# A minibinder at the surface of Phloem protein 2

The starting design is a 67-residue, three-helix minibinder that rests mainly against loops of its target, Phloem protein 2 from asterids. Nothing here is measured in an assay: every structure and every effect on binding comes from a model.

Target sequence: MLSARDLHITWSSNALYWCWKPFLQSRFADVAELVMVCWLEIHGKINARMLSPNTTYGAYLVVKFAERAFGLDSLPSDVSVEVGDKQSRGTIYLRHKECREKTVTHERDDGWLEIELGAFYNDGSEKEVKMGLKEVEGVHLKGGLIVEGIELRPK

Starting design: GEEKLSPAIKAVMRRVRRQMREKPANLDFDLMIALLRDFLRRNPNDPQADRARGFIGVFKRVRARAQ

Predicted starting complex, target first:
């Protein structure tokens, strides 16, 4: 699992936009809480040598919502997974107001939520796996997303 | 269901987004709040008035933290 510190998160080093803090429910030293942005962009990468060969993997953004979360249900986000020249792309809402049928968000037993970024086949060629979520088209202000990291696991 | 911004609030939020891009380390919170208050004054019955009030609250909280 990639921690939030292993990800590229746009403006995550600026405390006006992201707050790094300890979180008791996380296995990592700290997590990233979104304070506010109009430009949400989260990317991760890992070399496929770290994964089992000849295996289909899912990649999941692991998140929670702060009590004062806002703007995360206004526009869809683009999600993607890329390995070599192969790409899986999708569009999801991070949070739906009342509709559950179109969300890909799943709650784990530990209370964290998972958002599927995509799936890929690891053929053992040790290529780089790039994973991402972005919502950069709108002018909506958004905040209160808590990012633990990206989990990869066999499907 | 995607909720689109009305033209009035979208124009305000373009100016807010520009402030964030041009001066990310030195935001003019008072200007951004004033723009949103002017929107509320000119558009009291806009269906997105509550969203504008929410954004003002966010900017006030972030300004207080950055002092």
């Amino acid at each position: 699992m990639l921690s939030a510190r292993d990800l590229h998160i746009t403006w995550s080093s600026n405390a006006l936009y992201w707050c790094w803090k300890p979180f008791l429910q996380s296995r990592f030293a700290d997590v990233a809480e979104l304070v506010m942005v109009c430009w949400l962009e989260i990317h991760g990468k890992i070399n496929a040598r770290m994964l089992s060969p000849n295996t289909t993997y899912g990649a999941y953004l692991v998140v929670k919502f702060a009590e004062r979360a806002f703007g995360l249900d206004s526009l869809p986000s683009d999600v993607s997974v890329e390995v070599g020249d192969k790409q899986s792309r999708g569009t999801i809402y991070l949070r739906h107001k009342e509709c559950r049928e179109k969300t890909v968000t799943h709650e784990r037993d530990d209370g964290w939520l998972e958002i599927e970024l995509g799936a890929f086949y690891n053929d053992g060629s040790e290529k780089e796996v790039k994973m991402g979520l972005k919502e950069v088209e709108g002018v909506h202000l958004k905040g209160g997303l808590i990012v633990e990291g990206i989990e990869l696991r066999p499907k | 269901g995607e909720e689109k911004l009305s033209p009035a609030i979208k124009a305000v939020m373009r100016r807010v987004r520009r402030q964030m891009r041009e001066k990310p380390a030195n935001l003019d919170f008072d200007l951004m709040i004033a723009l949103l208050r002017d929107f509320l004054r000119r558009n009291p019955n806009d269906p997105q008035a509550d969203r504008a009030r929410g954004f003002i609250g966010v900017f006030k909280r972030v300004r207080a933290r950055a002092q």

Binder helix 1 places Met13 on target Val139 and Arg17 on target Cys38 and Trp39. Side chains from all three helices gather around target Met36 and Leu141. The loop after helix 1 covers target Leu16 and Tyr17, while the N-terminal tail reaches target Leu75, Tyr93, Lys97 and His140.

Each round makes replacements in the current lead, the best binder so far, and is judged against it.

## The central patch and its borders

Round 1. What does M20V/V62M, in helices 1 and 3, do?

Prediction: Computed binding goes down sharply. Met20 lies against target Met36, Cys38 and Leu141, and Val62 also meets Met36. The variant has no reliable pose. Valine may be too short at position 20, but either replacement could be responsible.

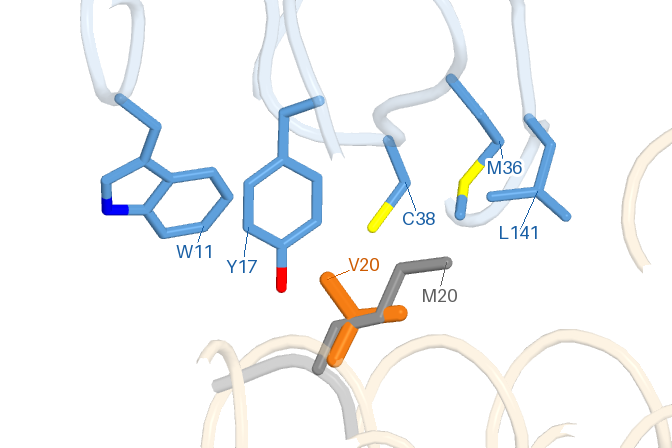
M20V beside target Met36, Cys38 and Leu141, with the old side chain gray, the new one orange and target residues blue. Throughout, dashed lines are the polar contacts of just the one model drawn; a bond that most other predictions lack is treated as absent in the text.

Round 2. How does L5A/V62L, in the tail and helix 3, fare?

Prediction: It underperforms badly in silico. Leu5 touches target His140 and Val62 touches target Met36, but the variant cannot be placed confidently. Lost tail packing and crowding at position 62 are both plausible causes.

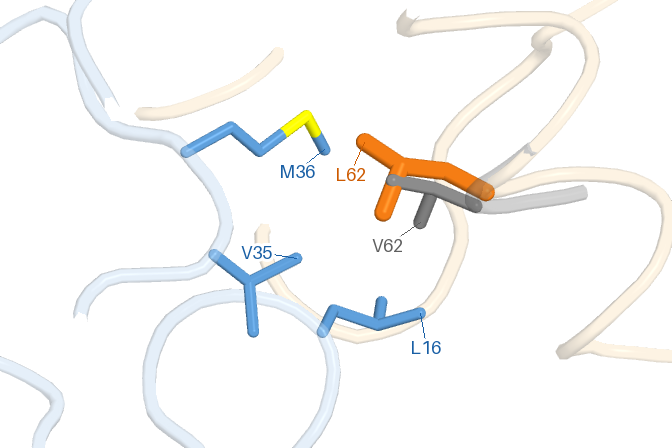
V62L, laid onto the earlier pose, near target Leu16, Val35 and Met36.

Round 3. What follows from F29R/V58S, in helices 2 and 3?

Prediction: The modelled interface deteriorates severely, leaving no dependable pose. Both original residues contact target Met36, and Val58 also reaches target Phe70 and Leu141. Polar side chains probably suit this oily surface poorly.

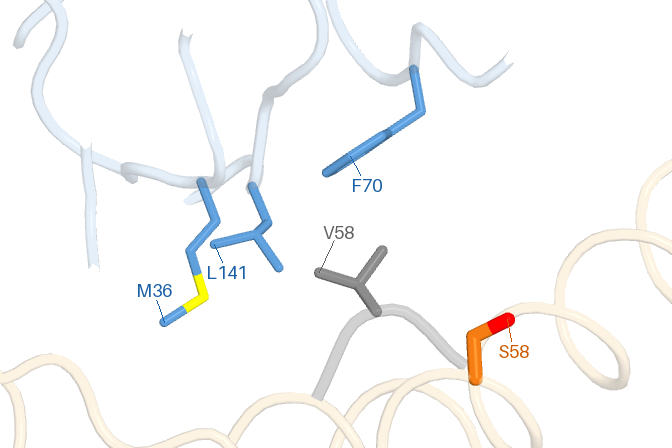
V58S, laid onto the earlier pose, near target Met36, Phe70 and Leu141.

Round 4. What does F59V alone do in helix 3?

Prediction: It is strongly disfavored by the calculation. Phe59 covers target Met36 and Leu141, whereas valine yields no convincing complex. Both are hydrophobic, so the ring's reach and shape probably matter.

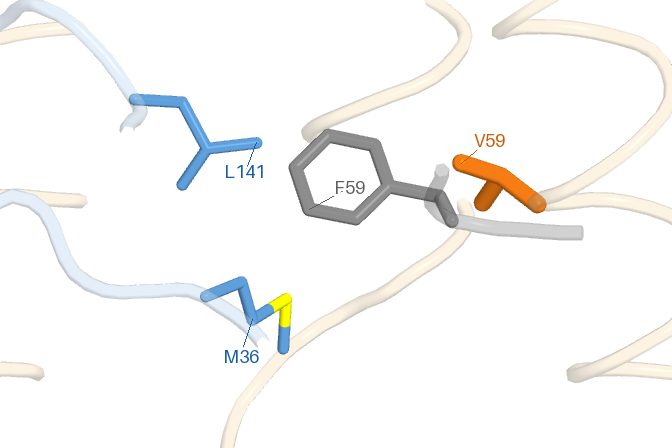
F59V, laid onto the earlier pose, near target Met36 and Leu141.

Round 5. How does K10M/L27E, in helix 1 and the following loop, compare?

Prediction: Computed binding goes down steeply, and the pose becomes uncertain. Lys10 has no steady partner, while Leu27 rests on target Leu16 and Tyr17. A charge against those side chains is the likelier cause, though the pair cannot establish that.

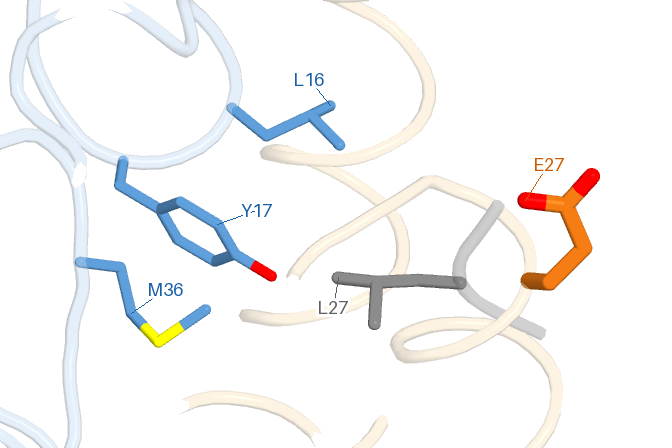
L27E beside target Leu16, Tyr17 and Met36.

## The tail and the helical faces

Round 6. What happens with G1L at the N terminus?

Prediction: It is predicted to be harmless, and the starting design remains the current lead. Gly1 grazes target Tyr93, and Leu1 only brushes target Ser74. Binder Arg17 gains a hydrogen bond to the target's Cys38 backbone, without evident benefit.

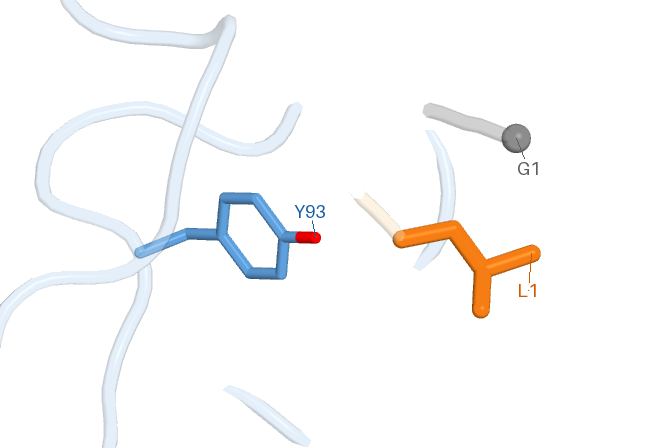
G1L near target Tyr93, with the old binder laid onto the new pose.

Round 7. What does E2P/F55D, in the tail and helix 3, do?

Prediction: The modelled interface improves greatly, and this becomes the current lead. Pro2 gives up Glu2's packing on target Leu75 and backbone hydrogen bond to target Tyr93. Asp55 touches target Leu141, as Phe55 does, and binder Leu5 loosens from target His140. These contacts do not explain the gain, and neither replacement can be credited alone.

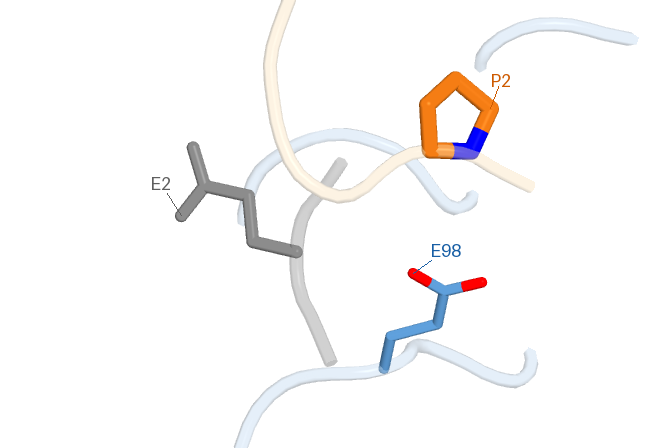
E2P near target Glu98, with the old binder laid onto the new pose.

Round 8. How does L5F/R17H, in the tail and helix 1, fare?

Prediction: It outperforms the current lead in silico, and both replacements are kept. Leu5 only skims target Val139 and His140, whereas Phe5 settles on target Leu75 and His140. His17 retains target Cys38 but loses arginine's packing on Trp39 and hydrogen bonds to the target backbone. Binder Glu3 gains bonds to target Ser74 and Lys97, while binder Arg21 and Pro24 lose contacts. A better-seated tail may outweigh the losses.

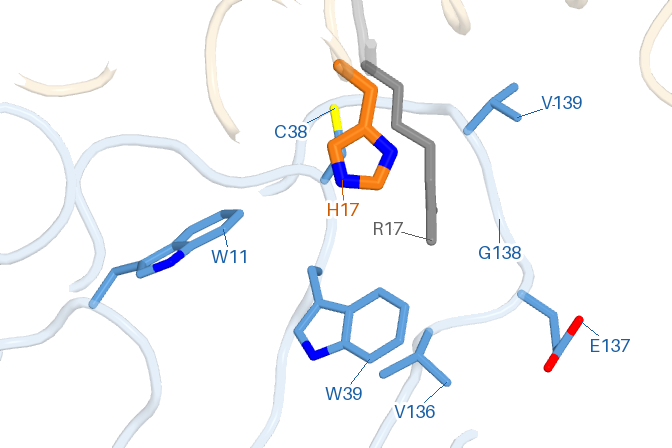
R17H among target Cys38, Trp39, Val136 and Gly138.

## The connecting loop and helix 3

Round 9. What does L27W do in the loop after helix 1?

Prediction: It is predicted to be very harmful. Leu27 fits against target Leu16 and Tyr17, but tryptophan leaves the binder's placement unresolved. Its double ring may be too bulky here.

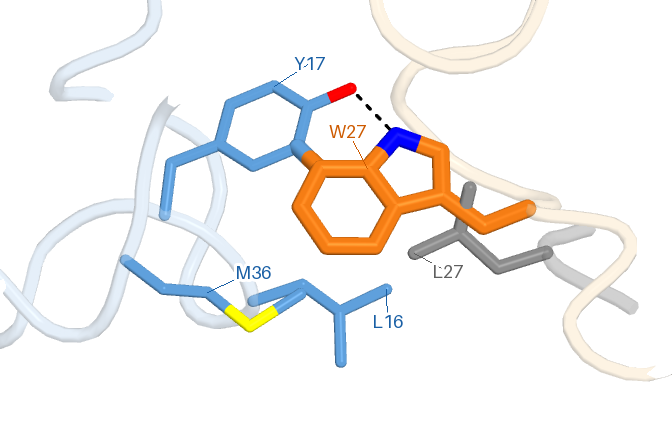
L27W beside target Leu16, Tyr17 and Met36.

Round 10. What follows from D55M/F59W, both in helix 3?

Prediction: Computed binding goes down markedly, with no trustworthy pose. Asp55 and Phe59 share target Leu141, and Phe59 also meets target Met36. Tryptophan may overfill that space, or losing aspartate may be costly.

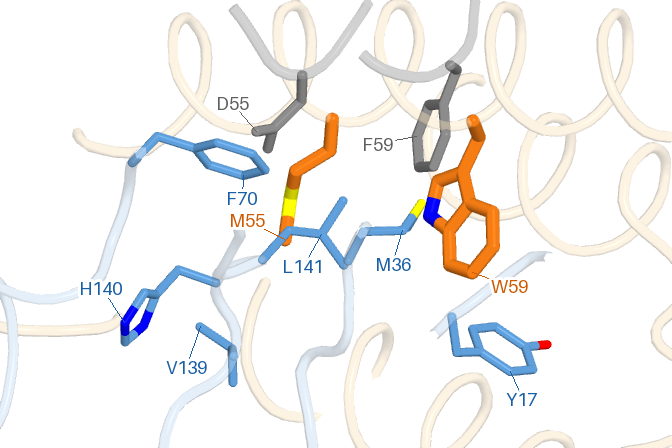
D55M/F59W near target Met36, Phe70, His140 and Leu141.

Round 11. How does D55I/V62Y, along the same helix, compare?

Prediction: The calculation heavily disfavors it. Asp55 contacts target Leu141, and Val62 now lies against target Leu16 and Met36. The variant has no clear docking position, perhaps because tyrosine crowds the site, although isoleucine could contribute.

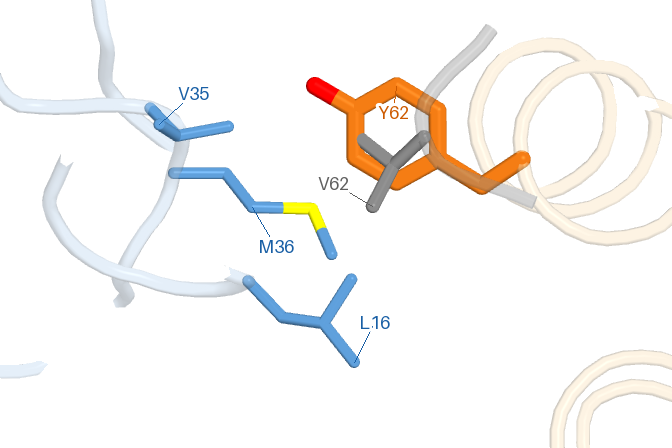
V62Y beside target Leu16, Val35 and Met36.

## Along the tail and helices 1 and 3

Round 12. What does E3Q/V62L, in the tail and helix 3, do?

Prediction: The modelled interface deteriorates sharply, and no reliable pose remains. Glu3 hydrogen-bonds to target Ser74 and forms a salt bridge with target Lys97, which neutral glutamine cannot preserve. However, V62L also appears in round 2, suggesting crowding near target Leu16 and Met36.

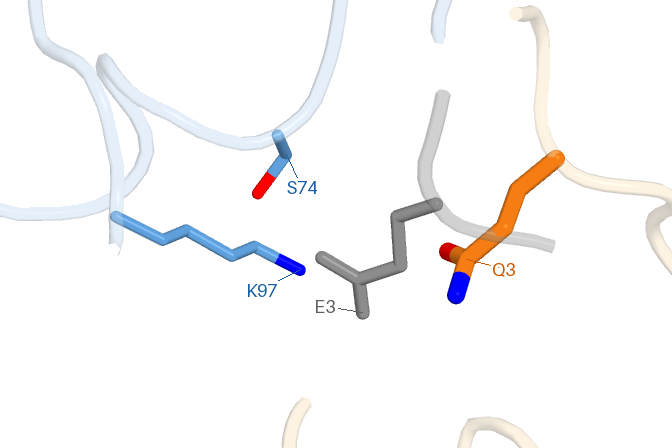
E3Q beside target Ser74 and Lys97.

Round 13. What happens with E3V alone?

Prediction: Computed binding goes up, and Val3 joins the current lead. It loses the salt bridge to target Lys97 and the side-chain hydrogen bond to target Ser74, but keeps the packing and backbone-to-backbone bond with Ser74. Binder Pro24 regains target Trp11. The charge appears dispensable, and valine may favor an extended backbone suited to this pairing.

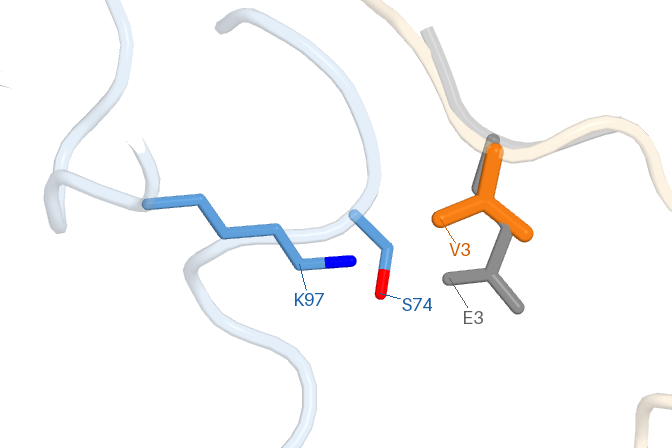
E3V beside target Ser74 and Lys97.

Round 14. How does I9Y in helix 1 fare?

Prediction: It is predicted to be helpful and is carried forward. Ile9 has no lasting target contact, whereas Tyr9 reaches target Val139, as binder Lys10 now does. This added packing probably outweighs Asp55 leaving target Leu141 and Val62 leaving target Leu16.

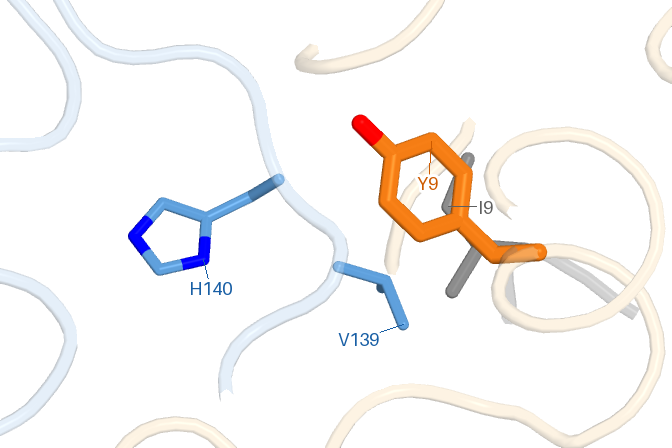
I9Y beside target Val139 and His140.

Round 15. What follows from M13G/V62Y, in helices 1 and 3?

Prediction: It underperforms by a wide margin in silico. Met13 covers target Val139 and His140, while Gly13 scarcely reaches Val139. Tyr62 keeps target Met36 and adds Val35, but binder Leu27 loses target Tyr17 and binder Val58 loses target Leu141. Glycine may leave a gap or weaken its helix, and tyrosine may displace its neighbors.

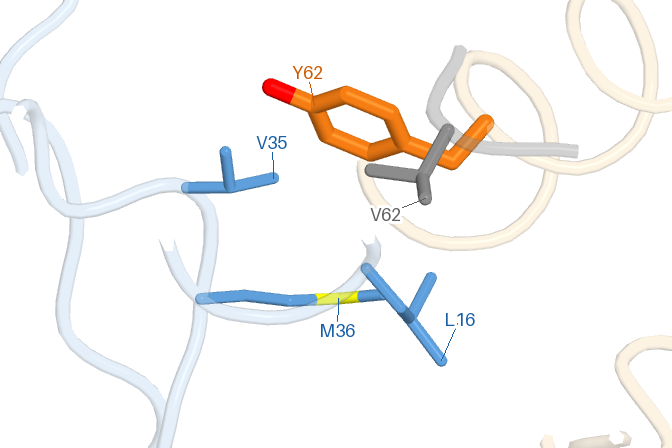
V62Y near target Leu16, Val35 and Met36.

## The rim of the interface

Round 16. What does G1Q/F29L, in the tail and helix 2, do?

Prediction: Computed binding holds about level, so the current lead stays. Position 1 makes only glancing contacts either way. Phe29 rests on target Leu16 and Met36, whereas Leu29 just grazes Met36, and binder Leu27 also loses target Leu16. The ring seems nonessential.

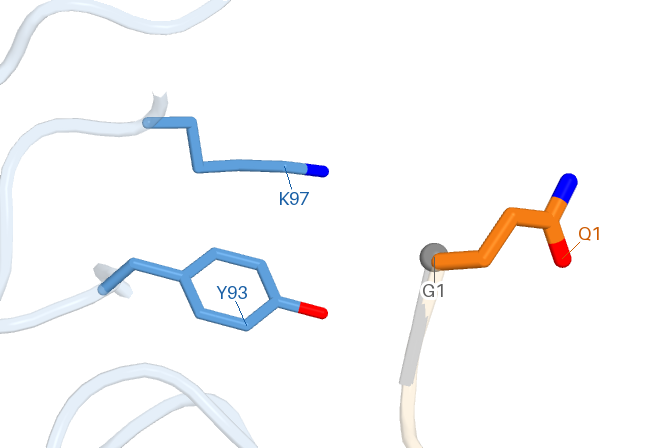
G1Q near target Tyr93 and Lys97.

Round 17. How does K23Q in the connecting loop compare?

Prediction: The modelled interface is essentially unchanged, and the replacement is not kept. Neither lysine nor glutamine engages the target steadily, which probably explains why the charge matters little.

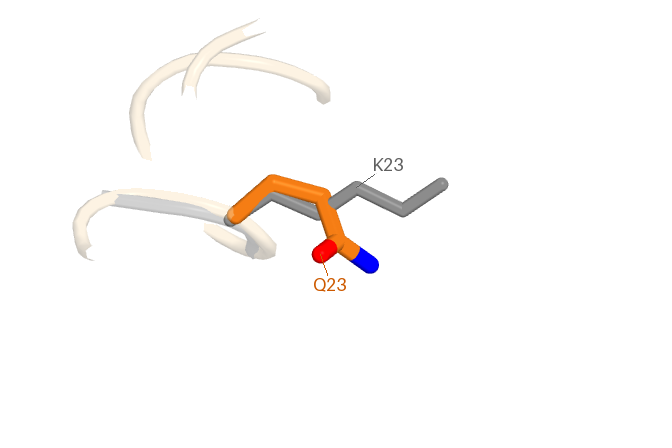
K23Q, with no target residue close enough to draw.

Round 18. What happens with L27G/A66I, in the connecting loop and helix 3?

Prediction: It is disfavored by the calculation and set aside. Ile66 sits on target Leu16, which Ala66 only brushes, but Gly27 gives up nearly all of leucine's contact with target Leu16 and Tyr17. Binder Met13, His17 and Pro24 also lose contacts. The added packing apparently cannot compensate.

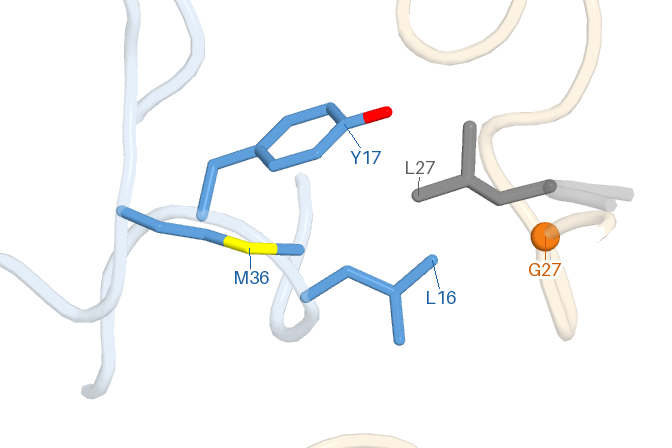
L27G beside target Leu16, Tyr17 and Met36.

## What the target wants from a binder

The best design carries E2P/E3V/L5F/I9Y/R17H/F55D and far outperforms the start in silico, with a confidently modelled interface.

Final design: GPVKFSPAYKAVMRRVHRQMREKPANLDFDLMIALLRDFLRRNPNDPQADRARGDIGVFKRVRARAQ

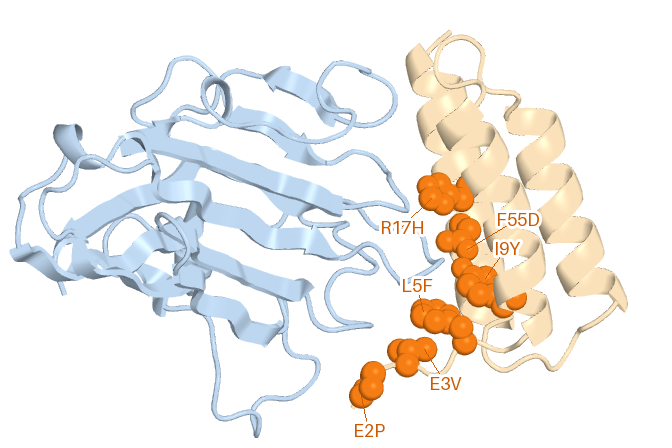
The whole final complex, with the target pale blue, the binder pale orange and side chains that differ from the start as orange spheres.

The predictions favor a closely fitted hydrophobic center: binder Met20, Val58 and Phe59 around target Met36 and Leu141, a compact Val62 against Met36, and a medium-sized Leu27 on target Leu16 and Tyr17. Binder position 29 appears to accept leucine as well as phenylalanine.

They also favor large side chains over target Val139 and His140, supplied by binder Phe5, Tyr9 and Met13, and a backbone pairing of binder Val3 with target Ser74 that needs no salt bridge. Binder Pro2 with Asp55, and Phe5 with His17, are supported only as pairs. Binder positions 1 and 23 appear tolerant.

The calculations argue most directly against shrinking Phe59 to valine or enlarging Leu27 to tryptophan. On the less certain evidence of paired replacements, they also discourage enlarging Val62, trimming Met13, Met20 or Leu27, returning position 55 to a hydrophobic residue, and making positions 27, 29 or 58 polar.